Researcher: The design is an antibody Fv against an ABM domain-containing protein from Alphaproteobacteria.

Target sequence: MICRYAFFVGTVREGMDEAMRDYVMETMLPLWRRFDGAEQVRVLFGVEQDPDGDPIPLVLAISYQDEAAMNKALESPARYEAKELLPGFFERFLDGHLLHYVMEINSFEPDRS

Starting design: VH: EVQLVQSGAEVKKPGASVKVSCKASGYTFTYRIMHWVRQAPGQGLEWIGGIFIDLGYAVYRRKFQGRVTMTADTSTSTVYMELSSLRSEDTAVYYCARGGGGAPIGVWGQGTLVTVSS VL: DVQVTQSPSSLSASVGDRVTITCRSSQSIDDMDGFDELSWYLHKPGKAPQLLIYEASKRASGVPDRFSGSGSGTDFTLTISSLQPEDFATYYCMQGVGLIYTFGQGTKVEIK

Predicted complex (target, then binder):
Amino acid sequence: MICRYAFFVGTVREGMDEAMRDYVMETMLPLWRRFDGAEQVRVLFGVEQDPDGDPIPLVLAISYQDEAAMNKALESPARYEAKELLPGFFERFLDGHLLHYVMEINSFEPDRS
Amino acid sequence: EVQLVQSGAEVKKPGASVKVSCKASGYTFTYRIMHWVRQAPGQGLEWIGGIFIDLGYAVYRRKFQGRVTMTADTSTSTVYMELSSLRSEDTAVYYCARGGGGAPIGVWGQGTLVTVSS
Amino acid sequence: DVQVTQSPSSLSASVGDRVTITCRSSQSIDDMDGFDELSWYLHKPGKAPQLLIYEASKRASGVPDRFSGSGSGTDFTLTISSLQPEDFATYYCMQGVGLIYTFGQGTKVEIK
């Protein structure tokens, strides 16, 4: 199981925090949920971070069974629709850029004893 | 299906302005960027600029900055490109285009011939 | 401004030939999932351009498998493995960097 993380790195434009969150949830998320073969879609909004780190107000995390499933999802129509919206997102809400990381998932239940 | 239908051919004199329209159908108009590309006789394709329809904001190639204005009318799903202070070298076929087929410029209008002559 | 140069500017070929066209940019393409893009177009007089390749190597819907794209960074290639009569046209690469798009000057493929 793998996750492709999209880190939206940068500073949210003055006064745009709520509008950005609304746009993400109302406009972008429906497209992300339509990626073919996605196992889980998580939208993460920044709450707190180390003072030395680059600001990351938004992370999109989409998990897949394996790399082949992920590659197929990246060819789905919804992925290209979402890609077309990215320039407008940055112009409206975020002075920044986008970074992608693909990571292996290993999940465990917490110790309850 | 996505369709981009442009206004008809124009003949203009040097120093005038031209406004070309591009009517879109078959998709959600407001969440897209509409691009304009031209081709002068015997020349290659040249990107002019693009409008972020949901923002009402346009980005232009530097060479056109100050002479081009792109606008959108969401009530009619129409984008306009206005080019002012026309010169003979502005004679070209002007295309509107949007994202499609996986590329940021992939669906094209039929083109509009603008001829600038005295 | 980004400079995008195609090579050759023209070529003569016969049906069945393998044709290779290159595209070089003055600026590296880093993230084609975001703002950056490299695509290839076919253009015939009197018709709108037609998308062939997007994201450097992906074939657009309905494009025959004789068309392929490759490359990364600043250097990209369009290959036509066996030229057909309908392939005589002018080919353009297009680079997107940030919010600015730049076409190469074009490569005219003519009948020998």
């Amino acid at each position: 199981m793998i996750c492709r993380y999209a880190f939206f790195v940068g500073t949210v434009r003055e006064g745009m925090d709520e509008a950005m969150r609304d746009y993400v949830m109302e406009t972008m998320l429906p497209l992300w949920r339509r990626f073919d073969g996605a196992e889980q879609v998580r939208v993460l909004f920044g709450v707190e971070q180390d003072p030395d780190g680059d600001p990351i107000p938004l992370v999109l995390a989409i998990s897949y069974q394996d790399e082949a499933a992920m590659n197929k999802a990246l060819e789905s129509p919804a992925r290209y629709e979402a890609k077309e919206l990215l320039p407008g997102f940055f112009e409206r809400f975020l002075d920044g850029h986008l970074l992608h990381y693909v990571m292996e998932i290993n999940s465990f239940e917490p110790d309850r004893s | 299906e996505v369709q981009l239908v442009q206004s008809g051919a124009e003949v203009k004199k040097p120093g005038a302005s031209v406004k070309v329209s591009c009517k879109a159908s078959g998709y959600t108009f407001t969440y897209r960027i509409m691009h304009w590309v031209r081709q002068a006789p015997g020349q290659g394709l040249e990107w002019i600029g693009g409008i972020f329809i949901d923002l009402g904001y346009a980005v232009y190639r530097r060479k056109f900055q100050g002479r081009v204005t792109m606008t959108a009318d969401t009530s009619t799903s129409t984008v306009y490109m206005e080019l002012s202070s026309l010169r003979s070298e502005d004679t070209a076929v002007y295309y509107c285009a949007r994202g499609g087929g996986g590329a940021p410029i992939g669906v094209w209008g039929q083109g509009t011939l603008v001829t600038v002559s005295s | 401004d980004v400079q995008v140069t195609q090579s050759p500017s023209s070529l003569s070929a016969s049906v069945g030939d393998r044709v290779t066209i290159t595209c070089r940019s003055s600026q590296s393409i880093d993230d084609m999932d975001g703002f950056d893009e490299l695509s290839w177009y076919l253009h015939k007089p009197g018709k709108a351009p037609q998308l062939l390749i997007y994201e450097a190597s992906k074939r657009a819907s309905g494009v025959p498998d004789r068309f392929s794209g490759s490359g990364s960074g600043t250097d990209f290639t369009l290959t036509i493995s066996s030229l057909q009569p309908e392939d005589f046209a002018t080919y353009y690469c297009m680079q997107g960097v940030g919010l600015i798009y730049t076409f190469g000057q074009g490569t005219k493929v003519e009948i020998k």

How does it sit?

Modeller: The structures and binding changes here are all computed, with nothing measured. Numbering is sequential along each chain, and residues marked heavy or light are the antibody's.

The site is mostly helical. Heavy Arg32 forms salt bridges with target Glu81 and Glu84, while acidic light-chain residues face target Arg79 and Lys83. Hydrophobic side chains from both chains gather around target Pro87. Each step is compared with the reference, the best design so far.

Researcher: What does heavy Y31W do? That CDR-H1 tyrosine rests against target Thr27.

Modeller: The modelled interaction is about the same, so tyrosine stays. Tryptophan keeps the contact and also reaches target Leu31, without apparent benefit.

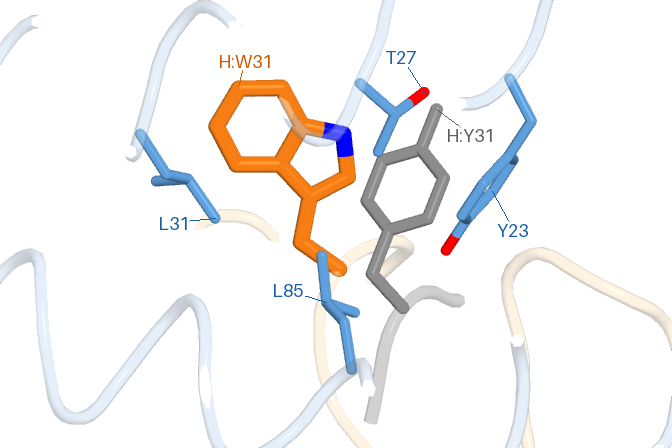
Heavy Y31W near target Thr27 and Leu31, with the old side chain gray, the new one orange and target residues blue. In every panel, a dashed line is a polar contact in that particular model; the description keeps to bonds found in a majority of the models.

Researcher: And heavy I33V, in the same loop, where isoleucine touches target Pro87?

Modeller: The modelled interaction gets stronger, making this the reference. Valine sits against target Glu84 and hydrogen-bonds to it through the backbone. Heavy Phe52 gains target Leu85 and heavy Asp54 bonds to target Thr27, though some contacts go, including heavy Gly99's bond to Glu84. The smaller side chain probably lets the loop settle closer.

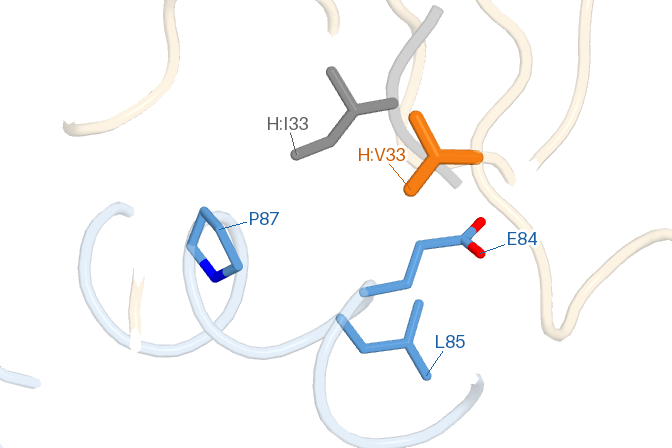
Heavy I33V beside target Glu84, Leu85 and Pro87.

Researcher: What if that valine against target Glu84 becomes tyrosine, heavy V33Y?

Modeller: The modelled interaction becomes far weaker, and valine is kept. No reliable pose emerges, so crowding by the large ring is only an inference.

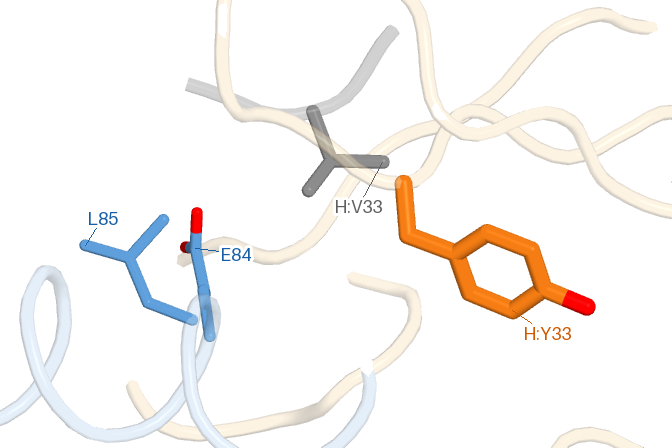
Heavy V33Y with target Glu84 and Leu85.

Researcher: In CDR-L3, light Leu99 lies against target Pro87 and Glu91. How does light L99E fare?

Modeller: It makes little difference to the modelled interaction, and the reference stands. Glutamate still touches target Glu91, bringing like charges together, but leaves Pro87. Hydrogen bonds from heavy Tyr57 to target Glu91 and light Met32 to target Lys83 also disappear. The contacts don't explain why this is tolerated.

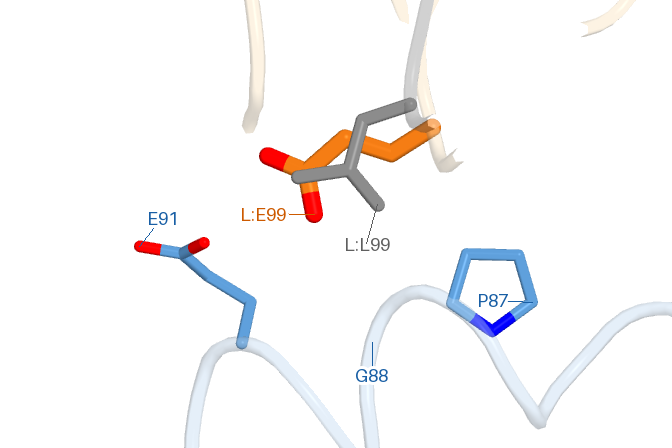
Light L99E near target Pro87, Gly88 and Glu91.

Researcher: What about heavy V33I with light L99G? The valine contacts target Glu84, and the leucine target Pro87 and Glu91.

Modeller: Together they weaken the modelled interaction, so neither is kept. The pose is too uncertain to describe. Isoleucine already compares poorly with valine here, and glycine may add a cost by removing packing, but its share is unknown.

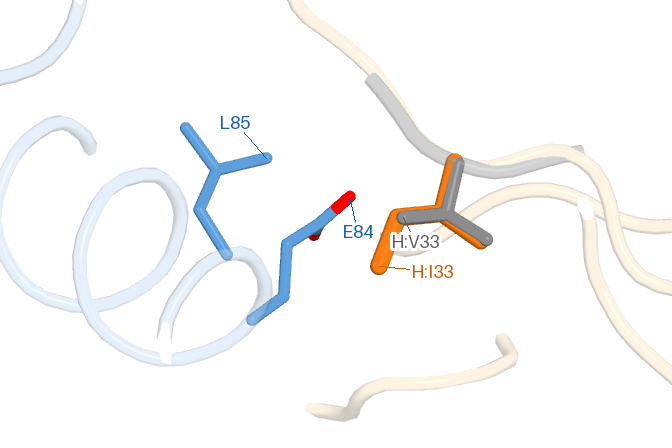
Heavy V33I beside target Glu84 and Leu85.

Researcher: And light L99V alone, replacing that same leucine over target Pro87 and Glu91?

Modeller: This gives a stronger modelled interaction and a new reference. Valine holds both contacts, heavy Tyr57 replaces heavy Leu55 against target Arg92, and light Lys58 loses a hydrogen bond to target Tyr80. A compact side chain may fit more comfortably, though the contacts offer no clear reason.

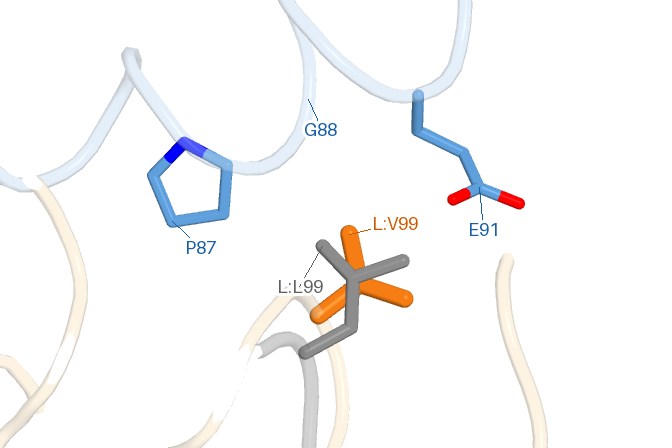
Light L99V with target Pro87, Gly88 and Glu91.

Researcher: Light Phe35, in CDR-L1, covers target Leu86, Pro87 and Phe90. What happens with light F35D?

Modeller: The modelled interaction strengthens, and the mutation is carried forward. Aspartate forms salt bridges with target Arg79 and Lys83. Light Asp31 now pairs with Lys83 too, and light Met32 takes up target Phe90. The loop seems to match the basic patch better while methionine covers some of the ring's former ground.

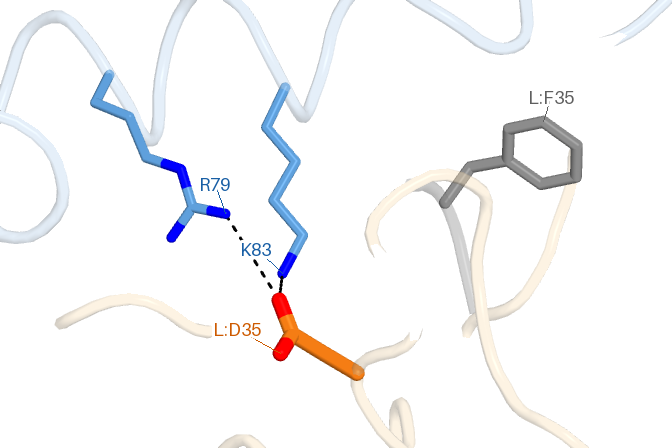
Light F35D near target Arg79 and Lys83, with the old binder laid onto the new pose.

Researcher: How about heavy G102A with light Y54Q? The CDR-H3 glycine only grazes target Tyr80, while the framework tyrosine lies against it.

Modeller: That pair leaves the modelled interaction much weaker and is dropped. Alanine contacts target Tyr80, but glutamine finds no lasting partner. Lost aromatic packing is a plausible cause, as is a constrained loop, and this step cannot separate them.

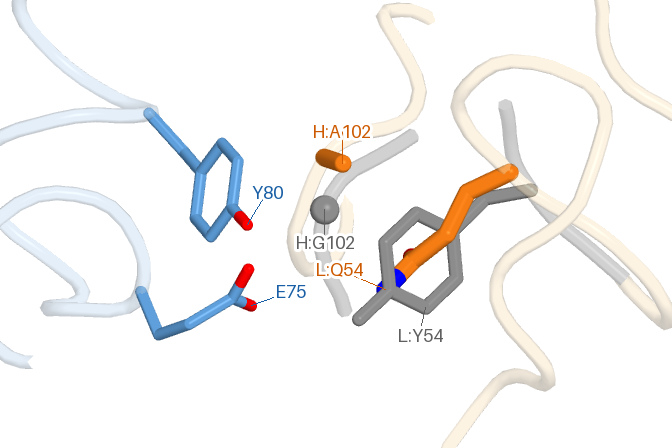
Heavy G102A and light Y54Q with target Glu75 and Tyr80.

Researcher: Take heavy V33R with light D31Q. The valine meets target Glu84, and the CDR-L1 aspartate pairs with target Lys83.

Modeller: The modelled interaction weakens sharply, so the reference holds. Arginine retains the backbone bond and packing at target Glu84 without gaining a salt bridge, and glutamine has no stable contact. Either bulk at heavy position 33 or the lost charge pair could be responsible.

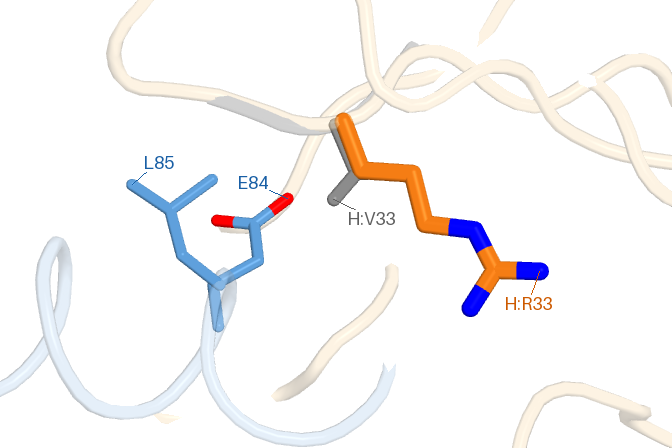
Heavy V33R beside target Glu84 and Leu85.

Researcher: Light Asp33, in CDR-L1, has a salt bridge to target Arg79 and a hydrogen bond to target His100. What does light D33E change?

Modeller: Modelled strength is essentially unchanged, and the step is not adopted. Glutamate bridges target Arg4 and Arg79 and touches Lys83 and Leu86, but the bond to His100 goes. These changes may cancel out.

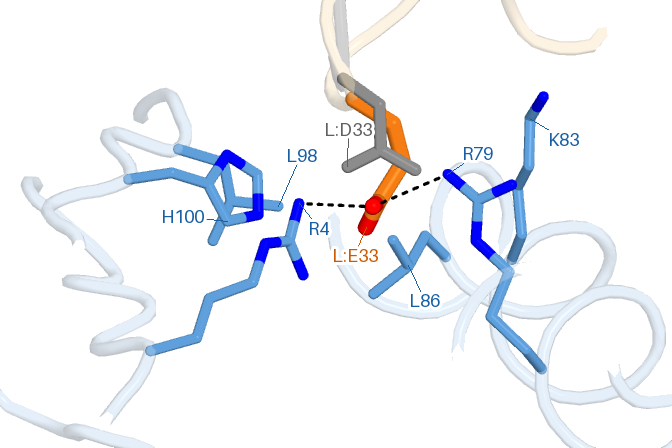
Light D33E among target Arg4, Arg79, Lys83, Leu86 and His100.

Researcher: And heavy G99N with light K58N? The CDR-H3 glycine brushes target Glu84, and the CDR-L2 lysine pairs with target Glu75.

Modeller: A far weaker modelled interaction results, and both are set aside. Heavy Asn99 hydrogen-bonds to target Glu84 and rests against it, while light Asn58 has no consistent target contact. Losing the salt bridge or glycine's flexibility may outweigh the added bond.

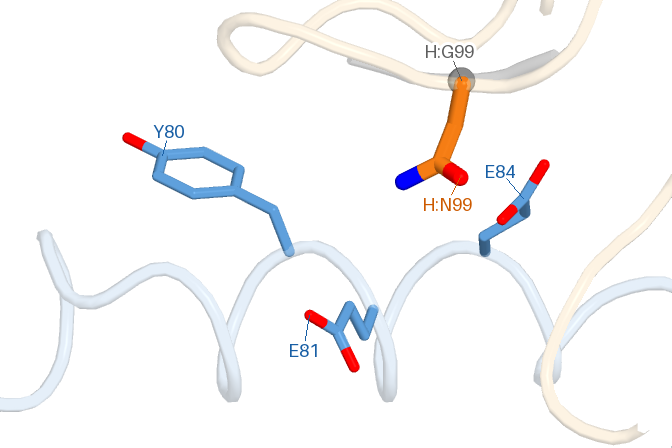
Heavy G99N near target Tyr80, Glu81 and Glu84.

Researcher: In CDR-H1, heavy Arg32 touches target Glu81 and forms a salt bridge with target Glu84. What about heavy R32Y?

Modeller: The modelled interaction gets much weaker, so arginine remains. The variant cannot be placed with confidence, but a neutral ring presumably suits this acidic patch less than a positive charge does.

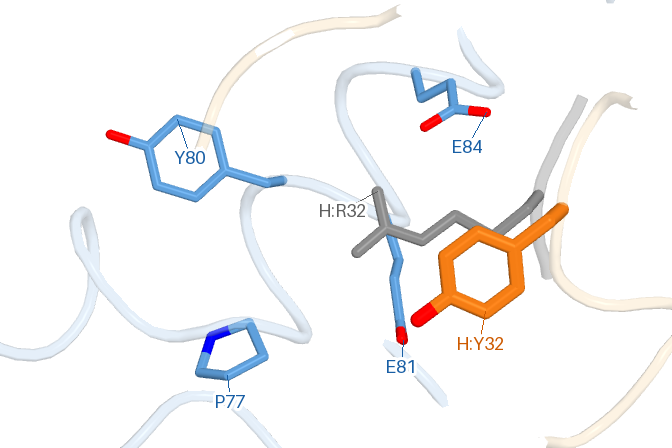
Heavy R32Y near target Glu81 and Glu84, with the variant laid onto the earlier design's pose.

Researcher: Heavy Tyr57, in CDR-H2, hydrogen-bonds to target Glu91 and lies along it and Arg92. How does heavy Y57K do?

Modeller: It greatly weakens the modelled interaction, and tyrosine is retained. There is no dependable pose to inspect. Lysine could in principle pair with target Glu91, but it lacks the ring's flat surface and might be repelled by Arg92.

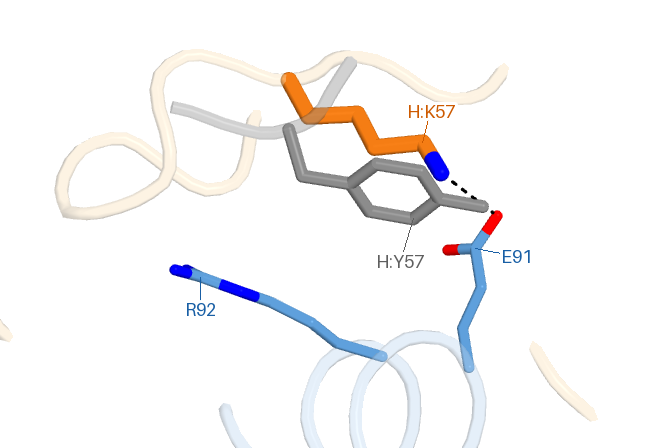
Heavy Y57K with target Glu91 and Arg92.

Researcher: What of light E55Y, where the CDR-L2 glutamate pairs with target Lys83?

Modeller: The modelled interaction is weaker, leaving the reference as it is. Tyrosine leans on target Tyr80 and Lys83. The original salt bridge goes, as does light Glu37's to Lys83, although light Asp33 gains one. Charge appears to matter more here than added packing.

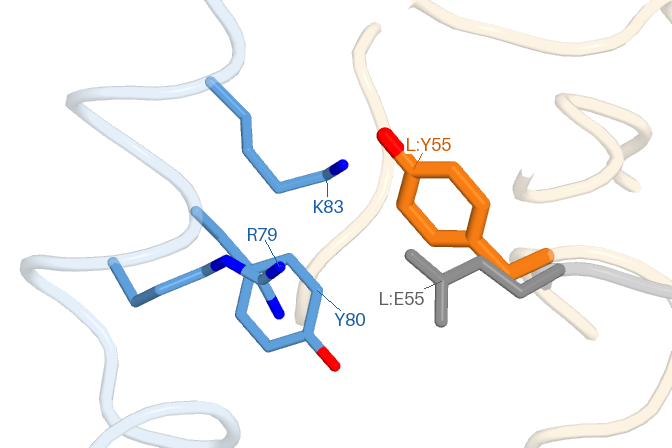
Light E55Y beside target Arg79, Tyr80 and Lys83.

Researcher: And heavy D54G with light D33E? The heavy aspartate, in CDR-H2, touches target Tyr23 and bonds to Thr27. The light one engages target Arg79 and His100.

Modeller: With both, the modelled interaction gets stronger, and they enter the reference. Glycine only skims target Tyr23. Glutamate keeps the bridge to target Arg79 and lies against Lys83, Leu86 and His100, while heavy Tyr31 gains target Pro30. Since light D33E alone changes little, heavy D54G probably matters, by itself or in combination, perhaps by letting nearby loops settle.

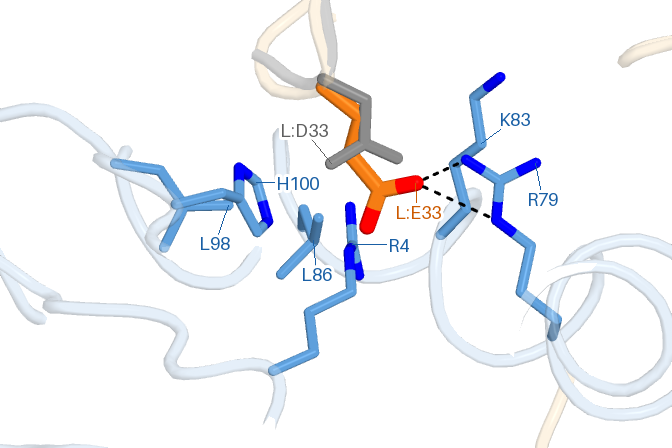
Light D33E among target Arg79, Lys83, Leu86 and His100.

Researcher: Which design ranks highest overall?

Modeller: The one carrying heavy I33V and D54G with light D33E, F35D and L99V. Its modelled interaction is far stronger than the starting design's, and its interface is predicted with confidence.

Its sequence: VH: EVQLVQSGAEVKKPGASVKVSCKASGYTFTYRVMHWVRQAPGQGLEWIGGIFIGLGYAVYRRKFQGRVTMTADTSTSTVYMELSSLRSEDTAVYYCARGGGGAPIGVWGQGTLVTVSS VL: DVQVTQSPSSLSASVGDRVTITCRSSQSIDDMEGDDELSWYLHKPGKAPQLLIYEASKRASGVPDRFSGSGSGTDFTLTISSLQPEDFATYYCMQGVGVIYTFGQGTKVEIK

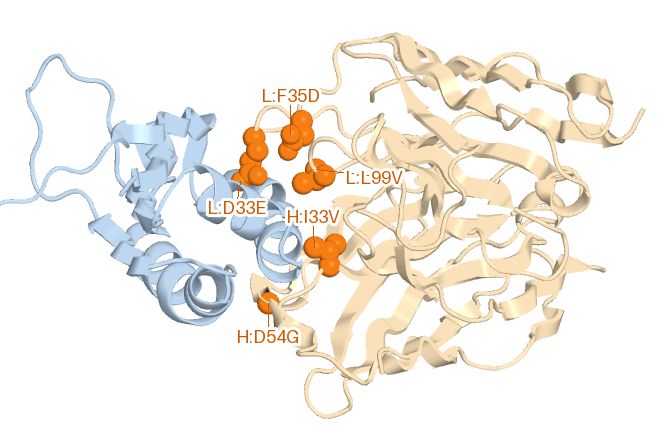
The whole final complex, with the target pale blue, the binder pale orange and side chains that differ from the start as orange spheres.

Researcher: What does this target want from a binder?

Modeller: The predictions favor matching its charged patches. Acidic side chains at light 31, 33, 35, 37 and 55 surround target Arg79 and Lys83, while heavy Arg32 meets target Glu81 and Glu84. They also favor tyrosines at heavy 57, against target Glu91 and Arg92, and probably at light 54, against target Tyr80.

Compact residues do best elsewhere: valine at heavy 33 by target Glu84, valine at light 99 by target Pro87 and, alongside light Glu33, glycine at heavy 54. The predictions argue against bulk at heavy 33, trading the charges at heavy 32 or light 55 for rings, and lysine at heavy 57. Keeping the glycines at heavy 99 and 102 looks prudent, though that evidence comes only from paired mutations.